# A helical minibinder against the bacterial amidohydrolase PncC

The starting design is a 75-residue helical minibinder directed at the bacterial nicotinamide-nucleotide amidohydrolase PncC.

Target sequence: MSNITHVLADKLTALGWMMATAESCTGGLIAAQCTDSPGSSRWFDRGLVTYSNAAKSELLGVEPSLIAAHGAVSEEVARAMALGAVYRTQARAAVSVTGIAGPDGGSDAKPVGTVWFAWCIDGLVYSECKLFTGTRQDVRQASCVHALQALIQRLPVQT

Starting binder: SRSLRILELMRRYENGEPLTVSEVLYLAAQSPRAREQFDKHKRDRGVEFGLGSPEERREILKEIVDILLEYVLAE

Folding the sequences together gives this model.
């Protein structure tokens, strides 16, 4: 994890960018990992923990009708969360995570371990669904690692 | 193409159509001047950024679209 955040810090600092997080099922773990590094205030702007549907709308501007139509754990909501995190903050890049960490809350269509991610990077949005195995803690931790690794991969190289 | 996407969004704005947060961010990213104007708008609103209302998006877009029109025509 510390190697991941060092690479992330180097890339964002080189771009002159800040990042933000929009977290649901991870409960703030991604922000905690980012801020564990000394000097993170130079590249980490804020974490928005939107655990309830109302919080997604109030803090990130996710339309209530979008949540009603697709559910909170969905590509559509993950993308809206990431966009909101960029629009509502000083960040030029954001990652959003919404999922079912378990042990309850799954369904046939969205089993426990289903996690939607989105990355908004200077106006471009990417999304991905992962199905993690293991305990609630395993799902949450794997989500944190993937969110940051995939963000690193999607950040532009300075030319 | 990128130019066609920019022109499509600008035409939708000119026709009074609301653009999404994603579309505003996309346009802002198309030039350094457009992004600076977007960032200035955010700074002027302080710690409470707009909620992404259609009205807020139109205010931001007015300045961005003017910049992008000059930028696209210059290229």
């Amino acid at each position: 994890m510390s190697n991941i955040t060092h690479v992330l810090a180097d890339k964002l600092t080189a771009l002159g960018w800040m990042m933000a997080t929009a977290e649901s099922c991870t409960g703030g773990l991604i922000a905690a990992q980012c801020t564990d590094s000394p000097g993170s205030s130079r590249w980490f702007d804020r974490g928005l923990v939107t655990y309830s549907n109302a919080a997604k709308s109030e803090l990130l501007g996710v339309e209530p009708s979008l949540i009603a139509a697709h559910g909170a754990v969905s590509e559509e909501v993950a993308r809206a969360m990431a966009l909101g995190a960029v629009y509502r903050t000083q960040a030029r890049a954001a990652v959003s995570v919404t999922g079912i960490a378990g042990p309850d809350g799954g369904s046939d269509a969205k089993p426990v371990g289903t996690v939607w991610f989105a990355w908004c990077i200077d106006g471009l949005v990417y999304s991905e669904c992962k199905l993690f195995t293991g305990t609630r803690q395993d799902v949450r931790q794997a989500s944190c690692v993937h969110a940051l690794q995939a963000l690193i991969q999607r950040l532009p190289v300075q030319t | 193409s990128r130019s066609l996407r920019i022109l499509e969004l600008m035409r939708r704005y000119e026709n009074g159509e609301p653009l999404t947060v994603s579309e505003v961010l996309y346009l802002a990213a198309q030039s350094p001047r457009a992004r600076e104007q977007f960032d200035k708008h955010k700074r002027d609103r302080g710690v409470e950024f707009g909620l992404g209302s259609p009205e807020e998006r139109r205010e931001i877009l007015k300045e961005i679209v003017d910049i992008l029109l000059e930028y696209v025509l210059a290229e």

All structures and binding effects described here are computed, not measured. The binder gathers Val21, Leu25, Phe38 and Ile60, from its second, third and fourth helices, around target Tyr87. Nearby, binder Lys42 hydrogen-bonds to the target backbone, and binder Arg35 forms a salt bridge with target Asp122. Each variant is built on the best design so far, the current lead, and compared with it.

## Helix 2 and the loop beside target Arg88

L25F enlarges a helix 2 leucine that rests against target Val86 and Tyr87. Predicted binding is weaker. No reliable pose emerges, so it is only an inference that the rigid ring fits this arrangement poorly.

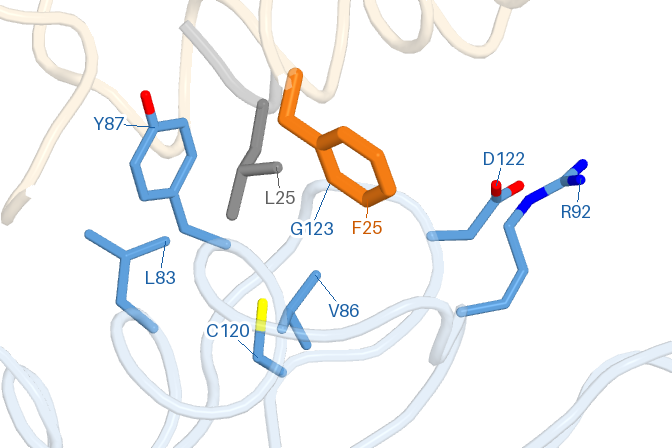
L25F near target Val86 and Tyr87, with the old side chain gray, the new one orange and target residues blue. Throughout, dashed lines are the polar contacts of just the one model drawn; a bond that most other predictions lack is treated as absent in the text.

G50T replaces a loop glycine whose backbone hydrogen-bonds to target Arg88. The substitution is predicted to improve binding and is carried forward. Threonine only grazes Arg88, but the binder shifts: its Lys42 and Arg57 gain hydrogen bonds to the backbone of target Tyr87 and Glu58, respectively. Arg57 also approaches the like-charged Arg88, and binder Tyr26 leaves target Leu124. A less flexible loop may favor this new seating.

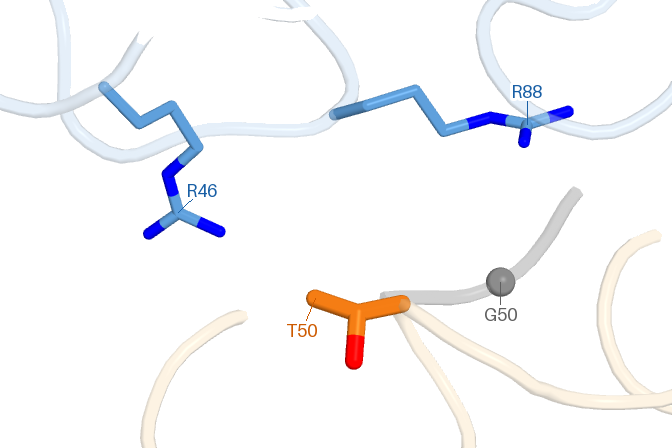
G50T near target Arg46 and Arg88, with the old binder laid onto the new pose.

S22N+F49R alters a serine touching target Leu83 and a loop phenylalanine lying against target Tyr87 and Arg88. The variant is predicted to bind far worse and cannot be placed with confidence. A new positive charge beside Arg88 could be responsible, as could a larger polar group against Leu83.

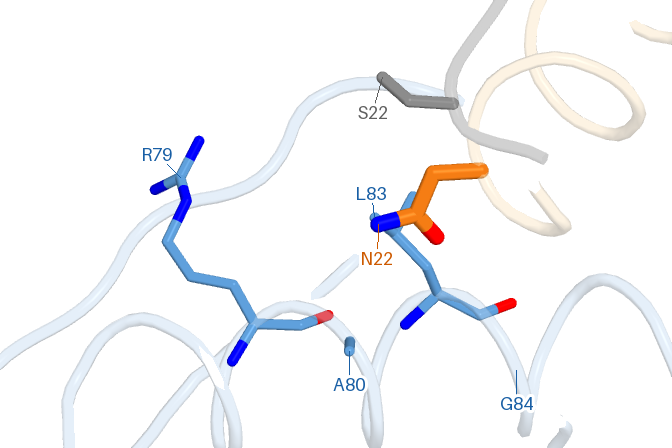
S22N beside target Ala80 and Leu83, overlaid on the earlier pose.

## The helices around target Tyr87 and Asp122

R35M+L61P replaces the arginine that pairs with target Asp122 and lies against Arg92, along with a helix 4 leucine contacting target Tyr87. Predicted binding is greatly reduced, with no dependable pose. Methionine cannot keep the salt bridge, and proline may distort the helix.

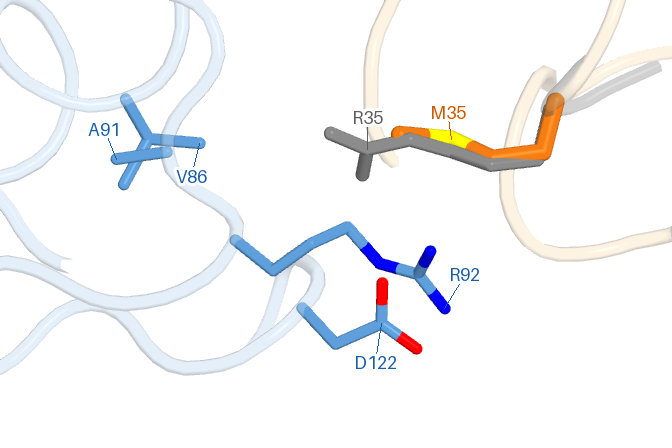
R35M near target Arg92 and Asp122, overlaid on the earlier pose.

L25F returns in the Thr50 background, where the leucine touches target Leu83 as well as Val86 and Tyr87. It is predicted to destabilize the complex severely. The pose is again uncertain, suggesting that the shifted binder does not readily accommodate the ring alone.

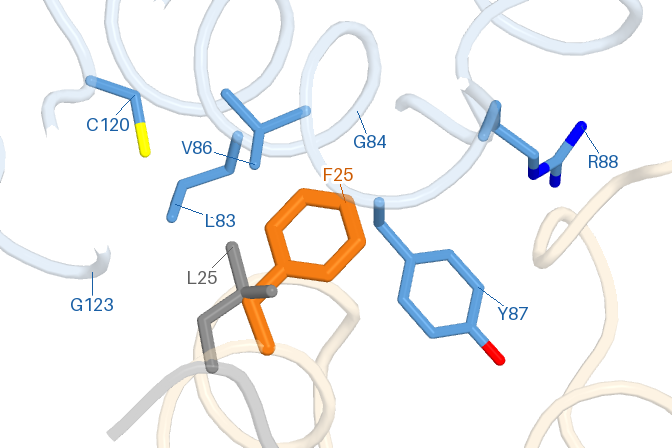
L25F among target Leu83, Val86 and Tyr87, overlaid on the earlier pose.

L25F+R57G+L61Q changes the same leucine along with two helix 4 residues, the arginine bonded to target Glu58 and the leucine against target Tyr87. Predicted binding is much weaker. There is no trustworthy structure to inspect, but glycine gives up a side-chain hydrogen bond and may loosen the helix, compounding any misfit of the ring.

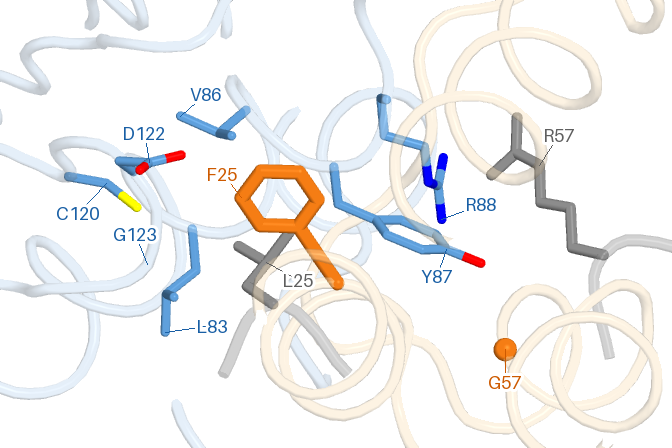
L25F and R57G near target Tyr87 and Arg88, overlaid on the earlier pose.

D44R reverses the charge of a helix 3 residue that has no persistent contact with the target. It is predicted to impair binding sharply and leaves the pose unresolved. The contacts do not explain this result.

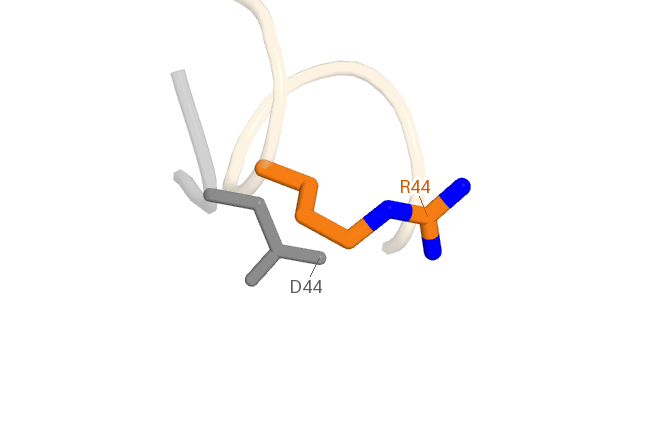
D44R, with no target residue close enough to draw.

R35N+K42I+R43K changes three basic residues of helix 3: Arg35 pairs with target Asp122, Lys42 bonds to the backbone of target Tyr87 and Thr89, and Arg43 leans on target Gln90. The variant is predicted to bind much worse, with no clear placement. Losing the salt bridge and the lysine's hydrogen bonds is a plausible cause, although the effects are not separated.

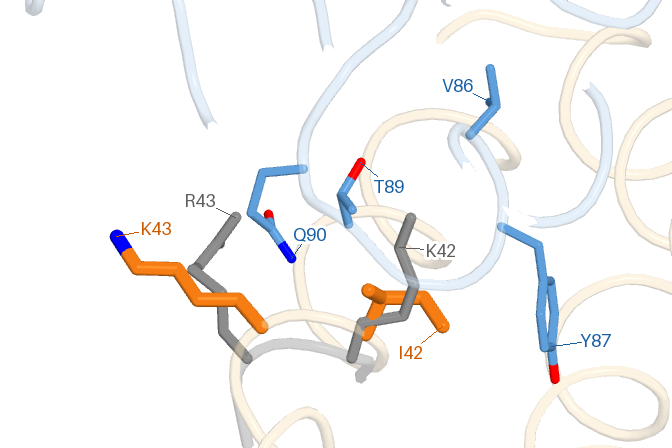
K42I and R43K near target Tyr87, Thr89 and Gln90, overlaid on the earlier pose.

R57K shortens the side chain that reaches the backbone of target Glu58 and rests on target Arg88. Predicted binding is essentially unchanged, and the current lead keeps arginine. Lysine loses both contacts while staying near the charge of Arg88, which suggests that those contacts contribute little.

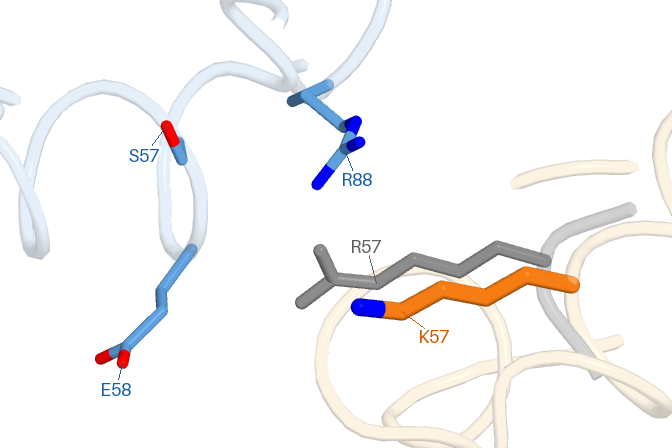
R57K beside target Ser57, Glu58 and Arg88.

## The surface from target Leu83 to Leu124

S22P+L25F+D39F changes the serine on target Leu83, the leucine on Leu83, Val86 and Tyr87, and an aspartate that only brushes target Gln90. The combination is predicted to stabilize the complex greatly and becomes the current lead.

In the shifted pose, Pro22 meets target Ala80 and Leu83, while Phe25 keeps the leucine's partners and adds Cys120 and Gly123. Phe39 covers target Val86, Arg92, Asp122 and Gly123. Binder Arg35 leaves the like-charged Arg92 and bonds to the backbone of Asp122. Binder Thr20 reaches target Glu63, and binder Phe49 releases target Arg88. Broader nonpolar packing probably underlies the gain. Since L25F alone is predicted to impair binding, its companions may create a seating that suits the ring, but no single substitution can take the credit.

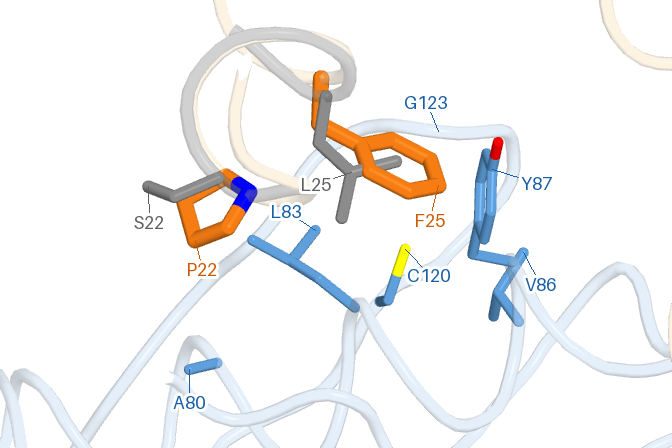
L25F and S22P near target Ala80, Leu83 and Tyr87, with the old binder laid onto the new pose.

A29P+F38P replaces an alanine at the edge of target Leu124 and a phenylalanine against target Tyr87. Predicted binding falls steeply, and no convincing pose remains. Both sites are helical, so proline, which lacks a backbone amide hydrogen, may disrupt the scaffold as well as remove an aromatic contact.

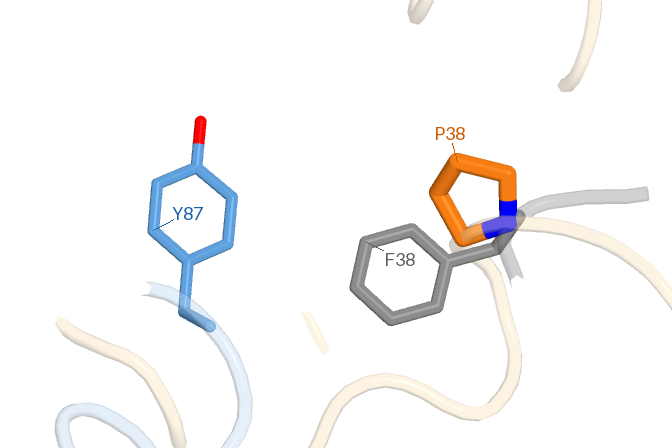
F38P beside target Tyr87, overlaid on the earlier pose.

Y26D+L61Q+I64T alters a tyrosine without a stable target contact and two helix 4 residues touching target Tyr87. Predicted binding is about the same, and the variant is not retained. Asp26 finds no steady partner, while Gln61 and Thr64 only skim Tyr87, so close packing from this side appears dispensable.

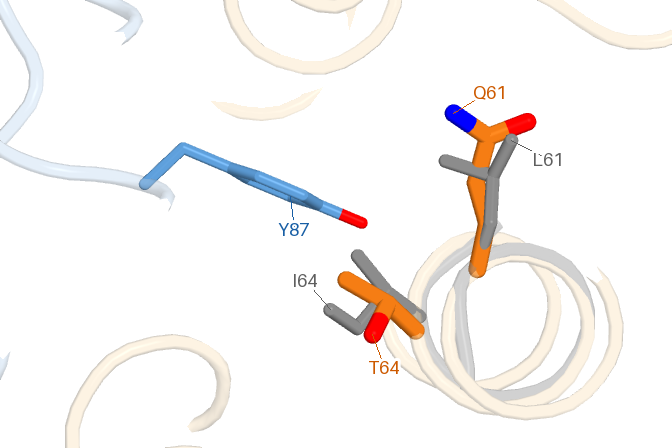
I64T and L61Q beside target Tyr87.

A29Y puts a large ring in place of the methyl group that lightly touches target Leu124. The variant is predicted to bind far worse. Its placement is uncertain, but there may be too little room for tyrosine here.

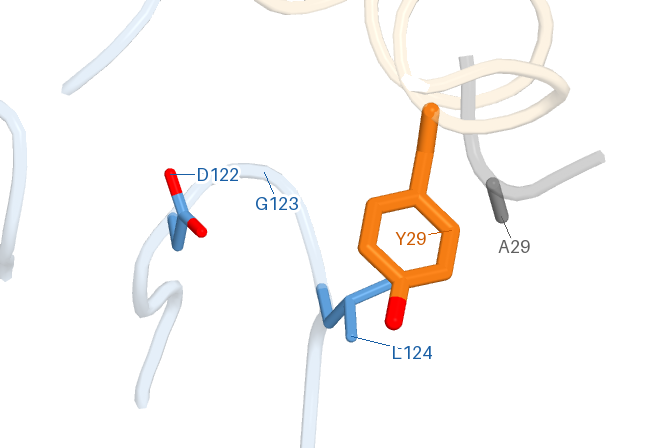
A29Y near target Asp122, Gly123 and Leu124, overlaid on the earlier pose.

## The target loops and the Tyr87 helix

R35Y+G46L+F49M replaces the arginine contacting target Asp122, Gly123 and Leu124, a loop glycine grazing target Gln90, and a phenylalanine on target Tyr87. Together they are predicted to destabilize the complex markedly, and no pose is well supported. Loss of the arginine's hydrogen bond or strain in the loop could each contribute.

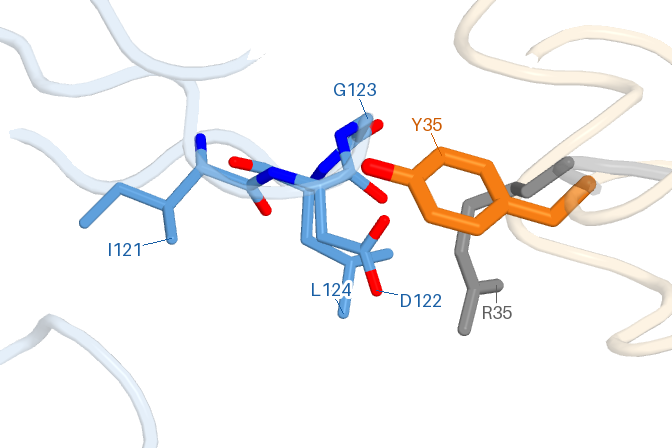
R35Y near target Asp122, Gly123 and Leu124, overlaid on the earlier pose.

V21I+L61Q enlarges a valine touching target Leu83 and Tyr87 and swaps a leucine on Tyr87 for a polar residue. Predicted binding is stronger, and both substitutions are kept. Ile21 additionally reaches target Gly61 and Gly84, Gln61 makes only slight contact with Tyr87, and binder Lys42 loses its bond to the Tyr87 backbone. Better filling by isoleucine is the likely reason, though V21I is not tested alone.

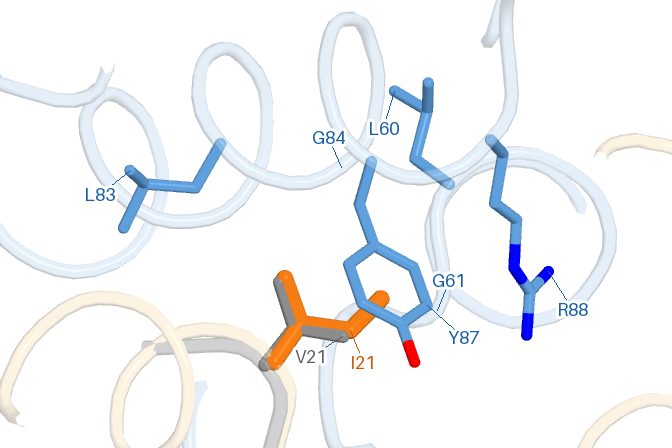
V21I among target Gly61, Leu83, Gly84 and Tyr87.

F39L+K42Q changes the ring spanning target Val86, Arg92, Asp122 and Gly123, and the lysine bonded to the backbone of target Val86, Thr89 and Ala91. Predicted binding is greatly reduced, without a reliable pose. Leucine probably covers less surface, and neutral glutamine may be a poor replacement for an ammonium group among backbone carbonyls.

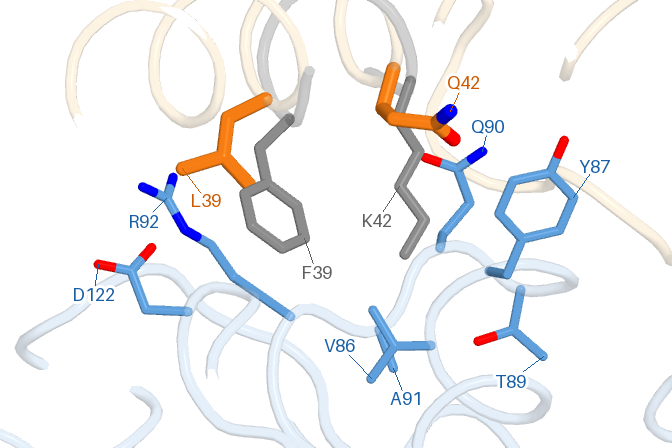
K42Q and F39L near target Val86, Thr89, Ala91 and Arg92, overlaid on the earlier pose.

## The interface as a whole

The best design carries V21I+S22P+L25F+D39F+G50T+L61Q and is predicted to bind far better than the starting design, through a confidently modelled interface.

Final binder: SRSLRILELMRRYENGEPLTIPEVFYLAAQSPRAREQFFKHKRDRGVEFTLGSPEERREIQKEIVDILLEYVLAE

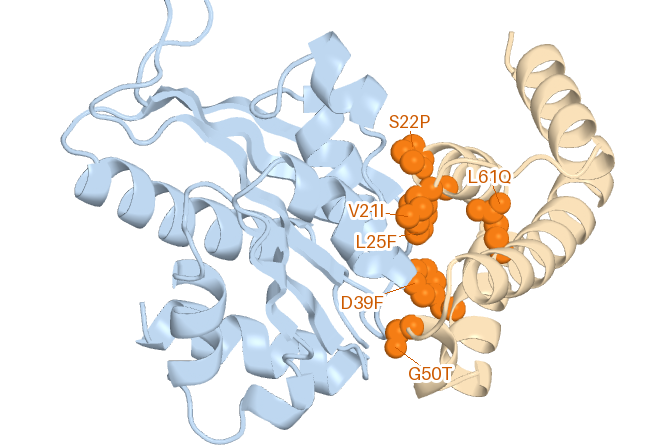
The final complex, with the target pale blue, the binder pale orange and side chains that differ from the start as orange spheres.

The predictions favor nonpolar coverage of target Leu83, Val86 and Tyr87, extending to Gly123. Binder Ile21, Pro22, Phe25, Phe38 and Phe39 provide it, with Phe25 favored only alongside Pro22 and Phe39. Around this patch, the models favor long basic side chains, Arg35 and Lys42, that hydrogen-bond to the target backbone, although both are tested only in combined substitutions. Threonine is preferred to glycine at loop position 50.

Binder positions 26, 57, 61 and 64 appear more tolerant. The predictions argue against a bulky residue at 29 and arginine at 44, and against combinations that replace Phe49, remove Arg35 or Lys42, or put proline at helical positions 29, 38 or 61.